# Reading a Nanobody Interface on a DUF2470 Domain, Edit by Edit

Target, a DUF2470 domain-containing protein from Longimonas sp.: MSFTSAAPRIINHMNEDHADALRLYVRAFSDAVPNGPVRMTGINADTMTLHLASSDTTVRIPFDPPLESADDAHMRLVQMVQEARATLDEQSTSPS

Binder, the starting nanobody: QVQLVESGGGLVQPGRSLRLSCAASGYTISNATMAWYRQAPGKQRELVASIDSEGWTAYADSVKGRFTISRDNGKNTVYLQMNSLKPEDTAVYYCNVVYEDYWGQGTQVTVSS

Predicted starting complex, target first:
């Protein structure tokens, strides 16, 4: 299955069911602060693209290593939410 | 109160099969993405398999073709069918509600000749 054909399904799924995870990715993997809705607007083998509605900005978060398939995207997004939580948990237990 | 209770672990010989179950209470899994993780002694916890609310499954390379994740929303339960078990599969297996970050207590799987 090509990544191009799977991207719309992945985008819709994350936006419809997992909007809170999108906010976690922004907080953990970028310098931006999401003060409102975050939506996925793009995904390819190299990056996911997230739009922050309140500031009308775009954040690109790289995949390292790049994705090899649509199944890799599913696994990677699941794995990255745990990485995001670990990162944010460390920040909450450290002096800011 | 949300609880995830894993069961079905045990001691088995290489090449045998086990089926793990994860029963959820206090949370309805029908719209959730569910995952199985495992952690061997001295290693980091690793993602084994995941299944989304629409039934899309994905697997770690180390278990592809041998393990199958499935869900029964009517029983509020997720399963991991583990075939052709190897000593390298020895670990505590954890059920996880991925995006809500609920975790079970784990069930031990030991594969030893």
């Amino acid at each position: 299955m090509s990544f191009t054909s799977a991207a719309p399904r992945i985008i819709n799924h994350m936006n419809e069911d997992h909007a809170d995870a999108l906010r976690l990715y922004v907080r953990a993997f970028s310098d931006a602060v999401p003060n409102g809705p975050v939506r996925m607007t793009g995904i390819n083998a190299d990056t996911m693209t997230l739009h922050l509605a309140s500031s009308d900005t775009t954040v690109r978060i790289p995949f390292d290593p790049p994705l090899e398939s649509a199944d890799d995207a599913h696994m990677r997004l699941v794995q990255m939410v745990q990485e995001a939580r670990a990162t944010l948990d460390e920040q909450s237990t450290s002096p800011s | 109160q949300v609880q995830l209770v894993e069961s079905g672990g045990g001691l088995v010989q290489p090449g045998r099969s086990l089926r793990l179950s994860c029963a959820a209470s206090g949370y309805t899994i029908s719209n959730a993405t569910m995952a199985w993780y495992r952690q061997a002694p001295g290693k980091q916890r690793e993602l084994v398999a995941s299944i989304d609310s629409e039934g899309w499954t994905a697997y770690a390379d180390s278990v592809k073709g041998r393990f199958t994740i499935s869900r029964d929303n009517g029983k509020n339960t997720v399963y991991l069918q583990m075939n052709s078990l190897k000593p390298e599969d020895t670990a505590v297996y954890y059920c996880n509600v991925v995006y809500e970050d609920y975790w079970g207590q784990g069930t031990q799987v030991t594969v030893s000749s």

Both chains are numbered sequentially from their first residue. The structures here are computed, and so are the outcomes: each reflects how a structure prediction model scores a variant's interface, not a measurement.

The site is helical. Target residues R9, I10, H13, D17 and H18 form one stretch, and A70 through R85 supply the other. Together they offer several histidines, greasy patches around M75, V78 and V81, and charges of both signs.

In the starting model, the binder's W56 (CDR2) packs on target R9, I10, A70 and H74 and hydrogen-bonds to D71. Nearby, D52 packs on H13, S50 hydrogen-bonds to H74, and A58 packs on H74 and M75. Framework L47 covers M75, V78 and Q79. In CDR3, V98 packs on V78, Y99 packs on M14, H18, A21 and V81, and D101 forms a salt bridge with R85.

Each step below edits the reference, meaning the best design so far.

## Step 1: V98I

Would the V98I variant hurt the binder's grip on the target?

Prediction: Yes, it would weaken binding by a large margin.

V98 sits in CDR3, packing on target V78 while its backbone hydrogen-bonds to R85. With isoleucine, the model no longer settles on a reliable placement, so the new contacts can't be read. Isoleucine is just as greasy but larger, so the added bulk may be the problem. The reference stays the starting design.

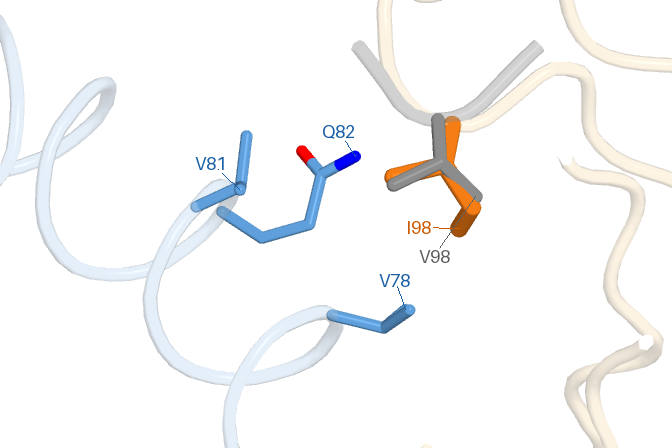
Close-up of V98I, with the old side chain in gray, the new one in orange, and target residues V78, V81 and Q82 in blue. These views use one predicted model apiece and draw its polar contacts as dashes; some don't hold up in repeat predictions, and the text doesn't count them.

## Step 2: W56V

Should I expect W56V to boost binding?

Prediction: No, expect a plain decline.

W56, in CDR2, packs on target R9, I10, A70 and H74 and hydrogen-bonds to D71. V56 keeps only slight contact with R9 and H74. Valine is much smaller and has no polar side-chain group, which probably explains the loss. The reference is unchanged.

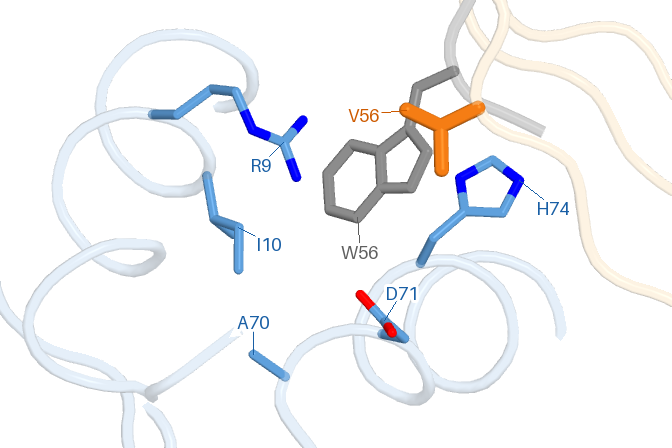
Close-up of W56V with target residues R9, I10, A70, D71 and H74.

## Step 3: Y99M

What does Y99M do to the strength of the complex?

Prediction: Nothing notable; it comes out about the same.

Y99 in CDR3 packs on target M14, H18, A21 and V81. M99 packs on D20, A21 and V81 instead, and the backbone hydrogen bond to R85 survives. Elsewhere V98 gains packing on V81, while W56 loses its hydrogen bond to D71. Methionine is also sizeable and largely greasy, which may be why little changes. The edit is not carried forward.

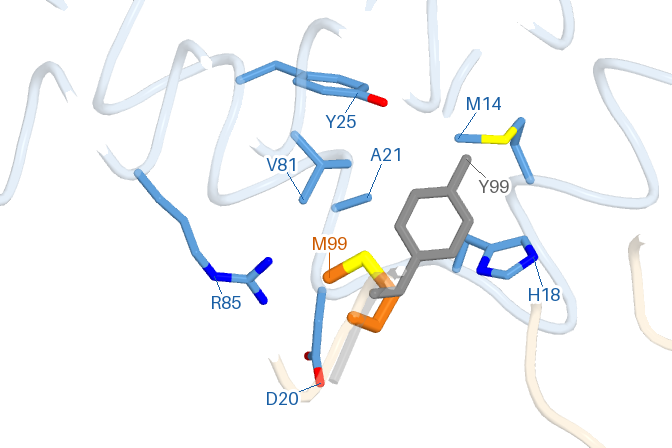
Close-up of Y99M with target residues M14, H18, D20, A21, Y25, V81 and R85.

## Step 4: W56N

How would W56N change the binder's engagement with the target?

Prediction: It weakens engagement plainly.

This edit returns to the CDR2 tryptophan. N56 touches target H74 only lightly, and the packing on R9, I10 and A70 goes, as does the hydrogen bond to D71. Three neighboring contacts also vanish: T33 to H18, D52 to H13 and A58 to H74. Asparagine is polar but small, so it probably can't replace the broad aromatic surface. The reference stands.

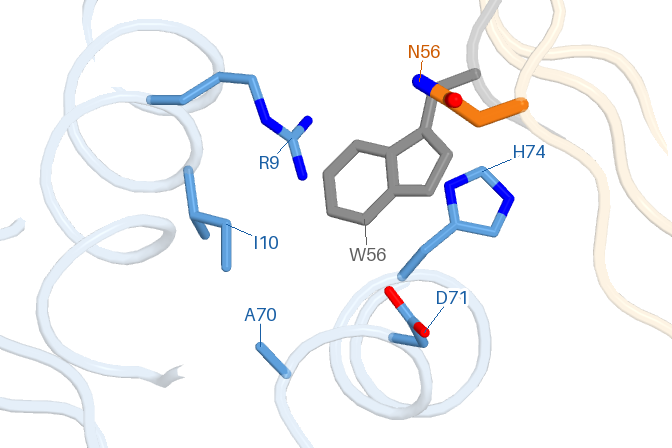
Close-up of W56N with target residues R9, I10, A70, D71 and H74.

## Step 5: Y59W and Y99I

How does the pair Y59W and Y99I alter the way the binder recognises the target?

Prediction: Recognition worsens plainly.

Residue 59, in CDR2, has only slight contact with target M75 before and after. At position 99, isoleucine packs on D20 and A21, giving up M14, H18 and V81. W56 also loses its packing on R9 and A70, and D52 now sits near D17, where two negative charges should repel. That may contribute, but the two edits came together, so neither can be blamed alone. The reference is kept.

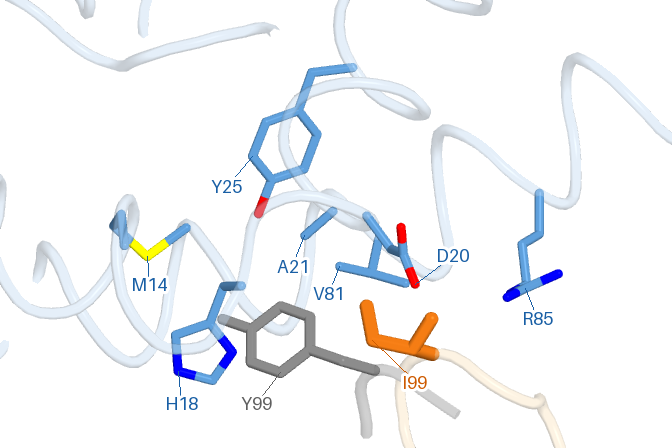
Close-up of Y99I with target residues M14, H18, D20, A21, Y25, V81 and R85.

## Step 6: W56K and E100D

Tag the variant carrying W56K and E100D with one of: better, worse, tie.

Prediction: Worse, and plainly so.

K56 forms a salt bridge with target D71, but the tryptophan's packing on R9, I10, A70 and H74 disappears. In CDR3, residue 100 makes only slight contact with R85 either way. One new charge pair may not repay the lost aromatic surface, though the paired edit leaves some doubt. Neither edit is kept.

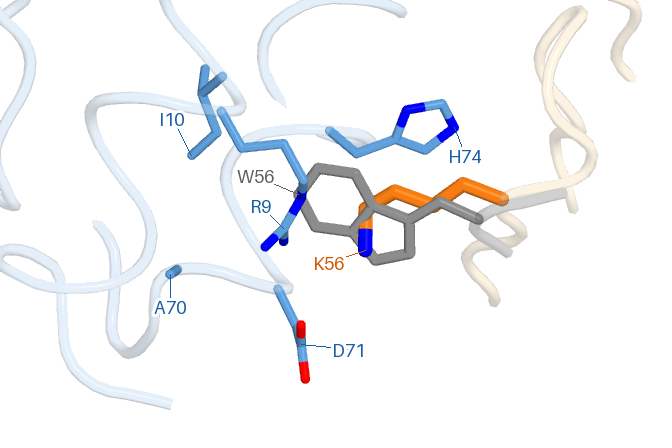
Close-up of W56K with target residues R9, I10, A70, D71 and H74.

## Step 7: D101Y

Would the D101Y variant hurt the binder's grip on the target?

Prediction: Yes, it would weaken binding by a large margin.

D101, near the end of CDR3, forms a salt bridge with target R85 and hydrogen-bonds to Q82. With tyrosine, the predicted placement becomes unreliable, so its contacts say little. Tyrosine is far bulkier and lacks the negative charge; either difference could matter. The reference is unchanged.

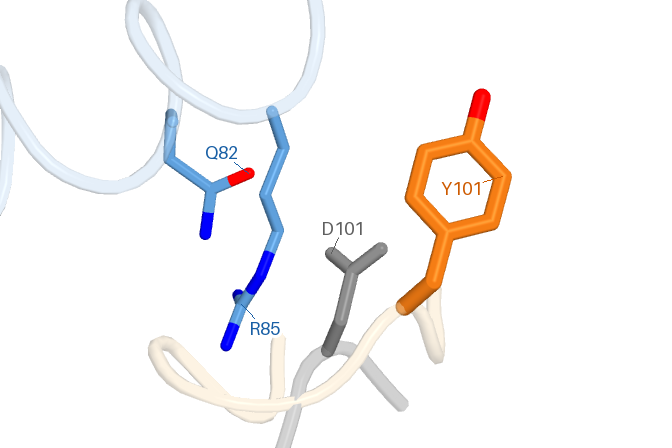
Close-up of D101Y with target residues Q82 and R85.

## Step 8: D101Q

Should I expect D101Q to boost binding?

Prediction: No, expect a large decline.

The same CDR3 aspartate now becomes glutamine, which is polar but longer and uncharged. Again the model finds no placement it trusts, so D101's contacts with target Q82 and R85 have no dependable replacement. Polarity alone evidently isn't enough here; the extra length may be a burden. The reference stays put.

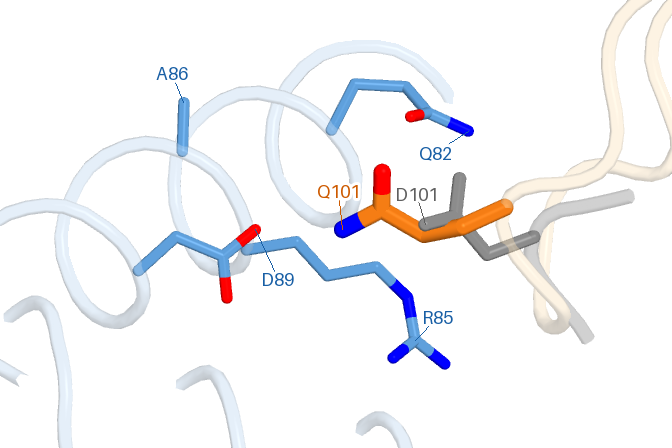
Close-up of D101Q with target residues Q82, R85, A86 and D89.

## Step 9: A58T

What does A58T do to the strength of the complex?

Prediction: Weakens it plainly.

A58 in CDR2 is a small residue packed on target H74 and M75. T58 keeps both and adds packing on D71, so the contacts don't explain the drop. Threonine's added size or polarity may carry a cost that a contact list misses. Alanine remains in the reference.

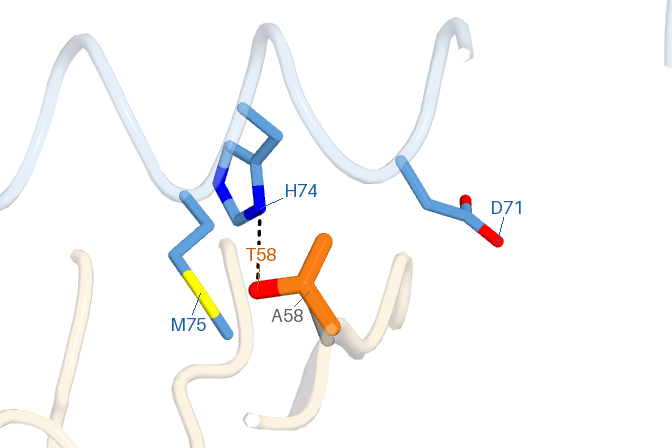
Close-up of A58T with target residues D71, H74 and M75.

## Step 10: Y99G

How would Y99G change the binder's engagement with the target?

Prediction: It weakens engagement by a large margin.

Glycine removes the whole CDR3 side chain that packed on target M14, H18, A21 and V81. The model then loses confidence in how the two proteins fit together. Glycine also makes a loop more flexible, so either the missing side chain or the looser backbone could be responsible. The reference keeps Y99.

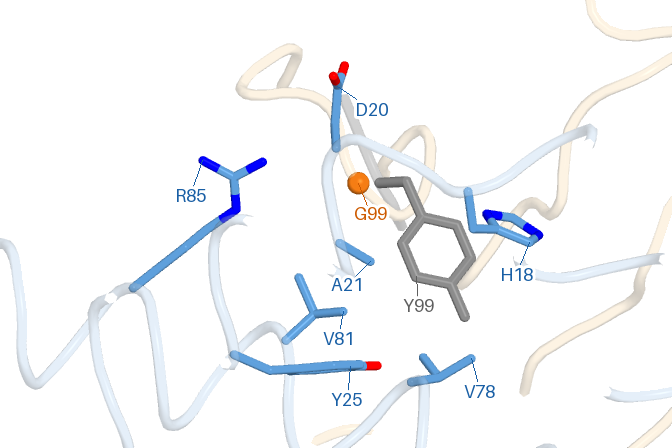
Close-up of Y99G with target residues H18, D20, A21, Y25, V78, V81 and R85.

## Step 11: T57A and D101N

How does the pair T57A and D101N alter the way the binder recognises the target?

Prediction: Recognition improves plainly.

In CDR2, T57 only grazes target D71; A57 grazes D71 and H74. In CDR3, N101 still packs on R85 but gives up the salt bridge and the hydrogen bond to Q82. The contacts therefore don't explain the gain, and the credit can't be divided. Asparagine does nearly match aspartate in size, which may help it fit. Both edits are carried forward into a new reference.

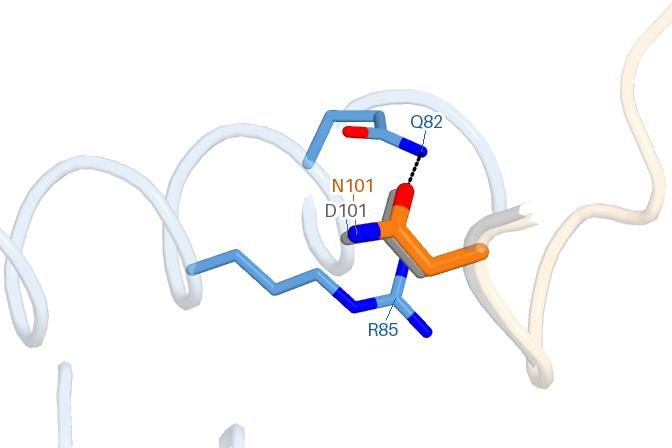
Close-up of D101N with target residues Q82 and R85.

## Step 12: Y99R

Tag the Y99R variant with one of: better, worse, tie.

Prediction: Better, and plainly so.

R99 drops the tyrosine's packing on target M14, H18, A21 and V81 but keeps the backbone hydrogen bond to R85. Meanwhile N101 gains a hydrogen bond to R85, and W103 packs on Q82. Those gains may offset the lost packing, though they don't fully explain the result. Y99R joins T57A and D101N in the reference.

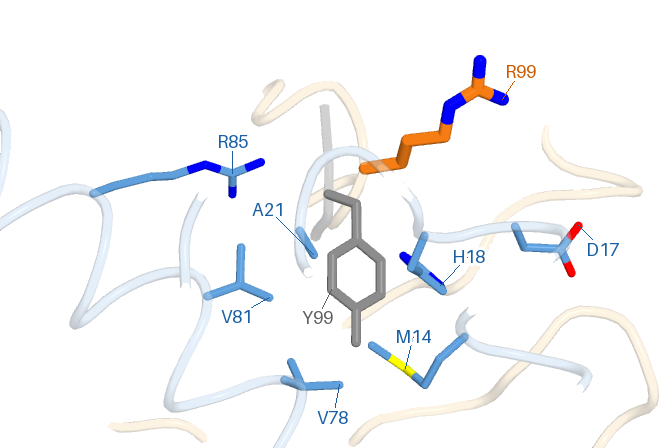
Close-up of Y99R with target residues M14, D17, H18, A21, V78, V81 and R85.

## Step 13: R99W

Would the R99W variant hurt the binder's grip on the target?

Prediction: Yes, it would weaken binding by a large margin.

W99 packs on target M14, H18, A21, L77, V78 and V81 and hydrogen-bonds to H18, far more contact than R99 made. Yet T33 loses its hydrogen bond to H18, and Y37 its packing on Q82. So bulky an aromatic may disturb its surroundings, but the contacts alone don't account for the size of the drop. R99 stays.

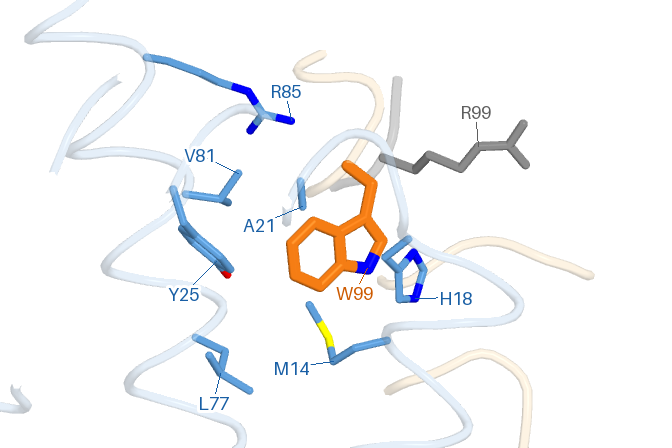
Close-up of R99W with target residues M14, H18, A21, Y25, L77, V81 and R85.

## Step 14: D52G

Should I expect D52G to boost binding?

Prediction: No, expect a large decline.

In the current reference, D52 of CDR2 forms a salt bridge with target R9 and packs on H13. G52 only brushes H13, D17 and H74. T33 gains packing on H18 and S53 a hydrogen bond to D17, but W103 lets go of Q82. Losing the side chain that pairs with R9 is a likely cause. D52 is retained.

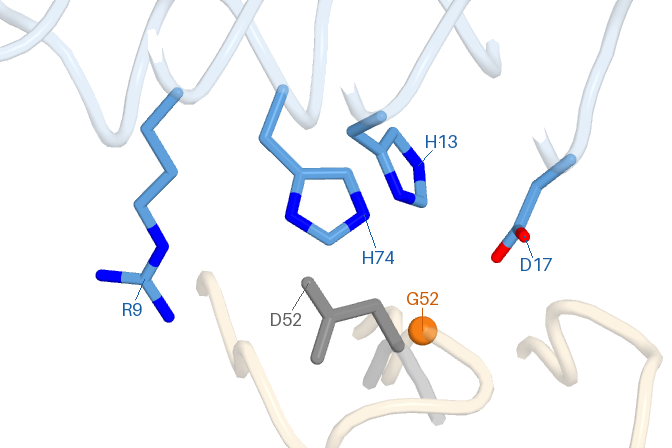
Close-up of D52G with target residues R9, H13, D17 and H74.

## Step 15: R99K and N101G

What does the pair R99K and N101G do to the strength of the complex?

Prediction: Weakens it plainly.

K99 keeps the positive charge and the backbone hydrogen bond to target R85. G101, with no side chain, loses N101's hydrogen bond to R85 and most of its packing there. That loss is the clearest change, but with two edits at once the lysine may share the blame. The reference is unchanged.

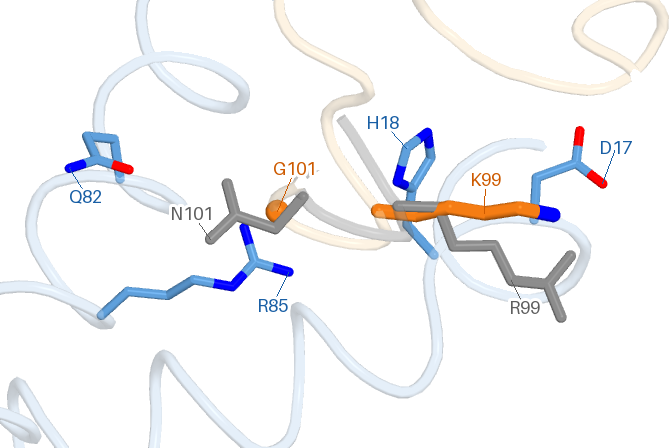
Close-up of R99K and N101G with target residues D17, H18, Q82 and R85.

## Step 16: M34V

How would M34V change the binder's engagement with the target?

Prediction: It strengthens engagement plainly.

Residue 34, in CDR1, has no steady contact with the target before or after. V98 even loses its packing on V78, and W103 its packing on Q82, so the contacts don't explain the gain. The effect may be indirect, through packing within the binder. M34V is carried forward with T57A, Y99R and D101N.

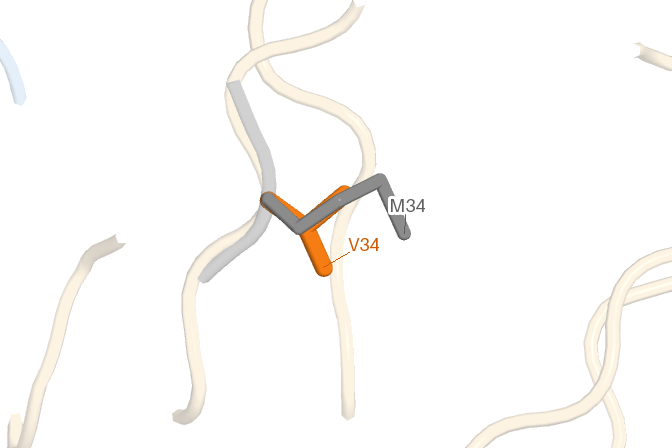
Close-up of M34V, with no target residue near enough to be drawn.

## Step 17: D52E and Y59H

How does the pair D52E and Y59H alter the way the binder recognises the target?

Prediction: Recognition is about unchanged.

E52 packs on target H13 and H74 but loses D52's salt bridge with R9. Residue 59 still has only slight contact with M75. Glutamate keeps the negative charge with a longer reach, so its added packing may compensate, though the second edit clouds the reading. Neither is carried forward.

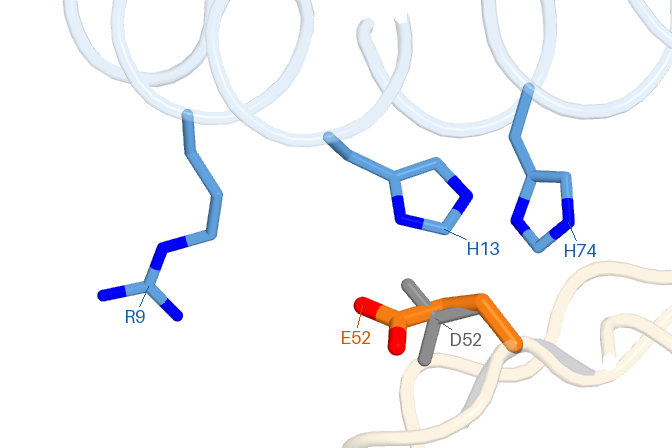
Close-up of D52E with target residues R9, H13 and H74.

## Step 18: N101T

Tag the N101T variant with one of: better, worse, tie.

Prediction: Worse, and plainly so.

N101 now hydrogen-bonds to both Q82 and R85 on the target and packs on R85. T101 keeps only slight contact with R85. V98 regains packing on V78, and E100's backbone hydrogen-bonds to R85, but these don't seem to make up for the lost polar contacts. The reference keeps N101.

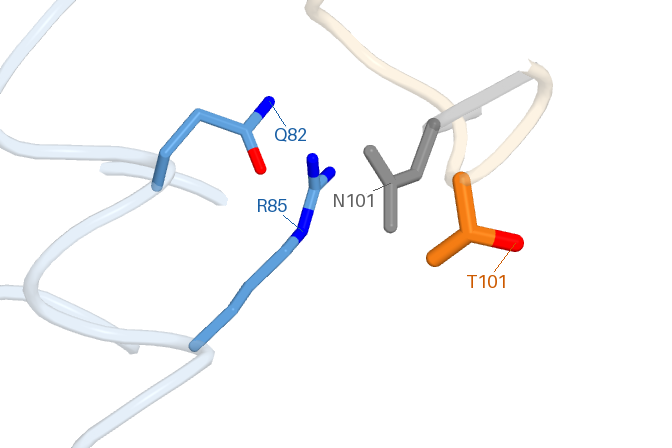
Close-up of N101T with target residues Q82 and R85.

## Step 19: I51D

Would the I51D variant hurt the binder's grip on the target?

Prediction: No, binding should hold about steady.

Residue 51 of CDR2 makes slight contact with target H74 in either form. T33 loses a hydrogen bond to H13, while W103 gains packing on Q82. With so little direct contact at stake, a small effect is plausible. The edit is not adopted.

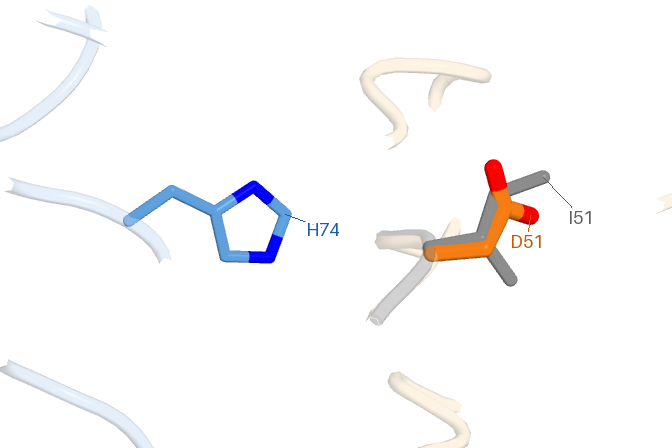
Close-up of I51D with target residue H74.

## What this target wants from a binder

The best design carries M34V, T57A, Y99R and D101N, and its predicted binding is far better than the start's.

Final binder sequence: QVQLVESGGGLVQPGRSLRLSCAASGYTISNATVAWYRQAPGKQRELVASIDSEGWAAYADSVKGRFTISRDNGKNTVYLQMNSLKPEDTAVYYCNVVRENYWGQGTQVTVSS

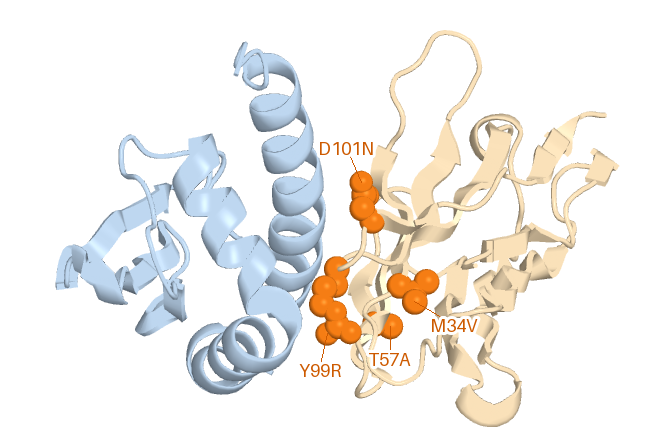
The whole final complex, with the target in pale blue, the binder in pale orange, and side chains that differ from the start as orange spheres.

The predictions favor a broad aromatic at position 56, lying over target R9, I10, A70 and H74 and bonding to D71. Valine and asparagine both fall short, as does lysine, though it was tested alongside another edit.

Position 52 favors an acid facing R9 and H13. Glycine is heavily penalised, while glutamate holds level in a paired test. Position 58 favors small alanine, and position 98 favors valine over bulkier isoleucine.

Position 101 favors asparagine, which can reach Q82 and R85. Tyrosine, glutamine and threonine all do worse there, and glycine does too in a paired test. Asparagine's own advantage over aspartate remains unproven, because it arrived with T57A.

Position 99 favors arginine, which in the final model hydrogen-bonds to the backbone of D17. More contact is no guarantee here: tryptophan gains plenty and still drops sharply. Glycine is also best avoided.

Finally, L47 and S50 contribute contacts to M75, V78, Q79 and H74 but were never varied, so their importance is untested. M34V is a reminder that a residue away from the interface can still matter to the prediction.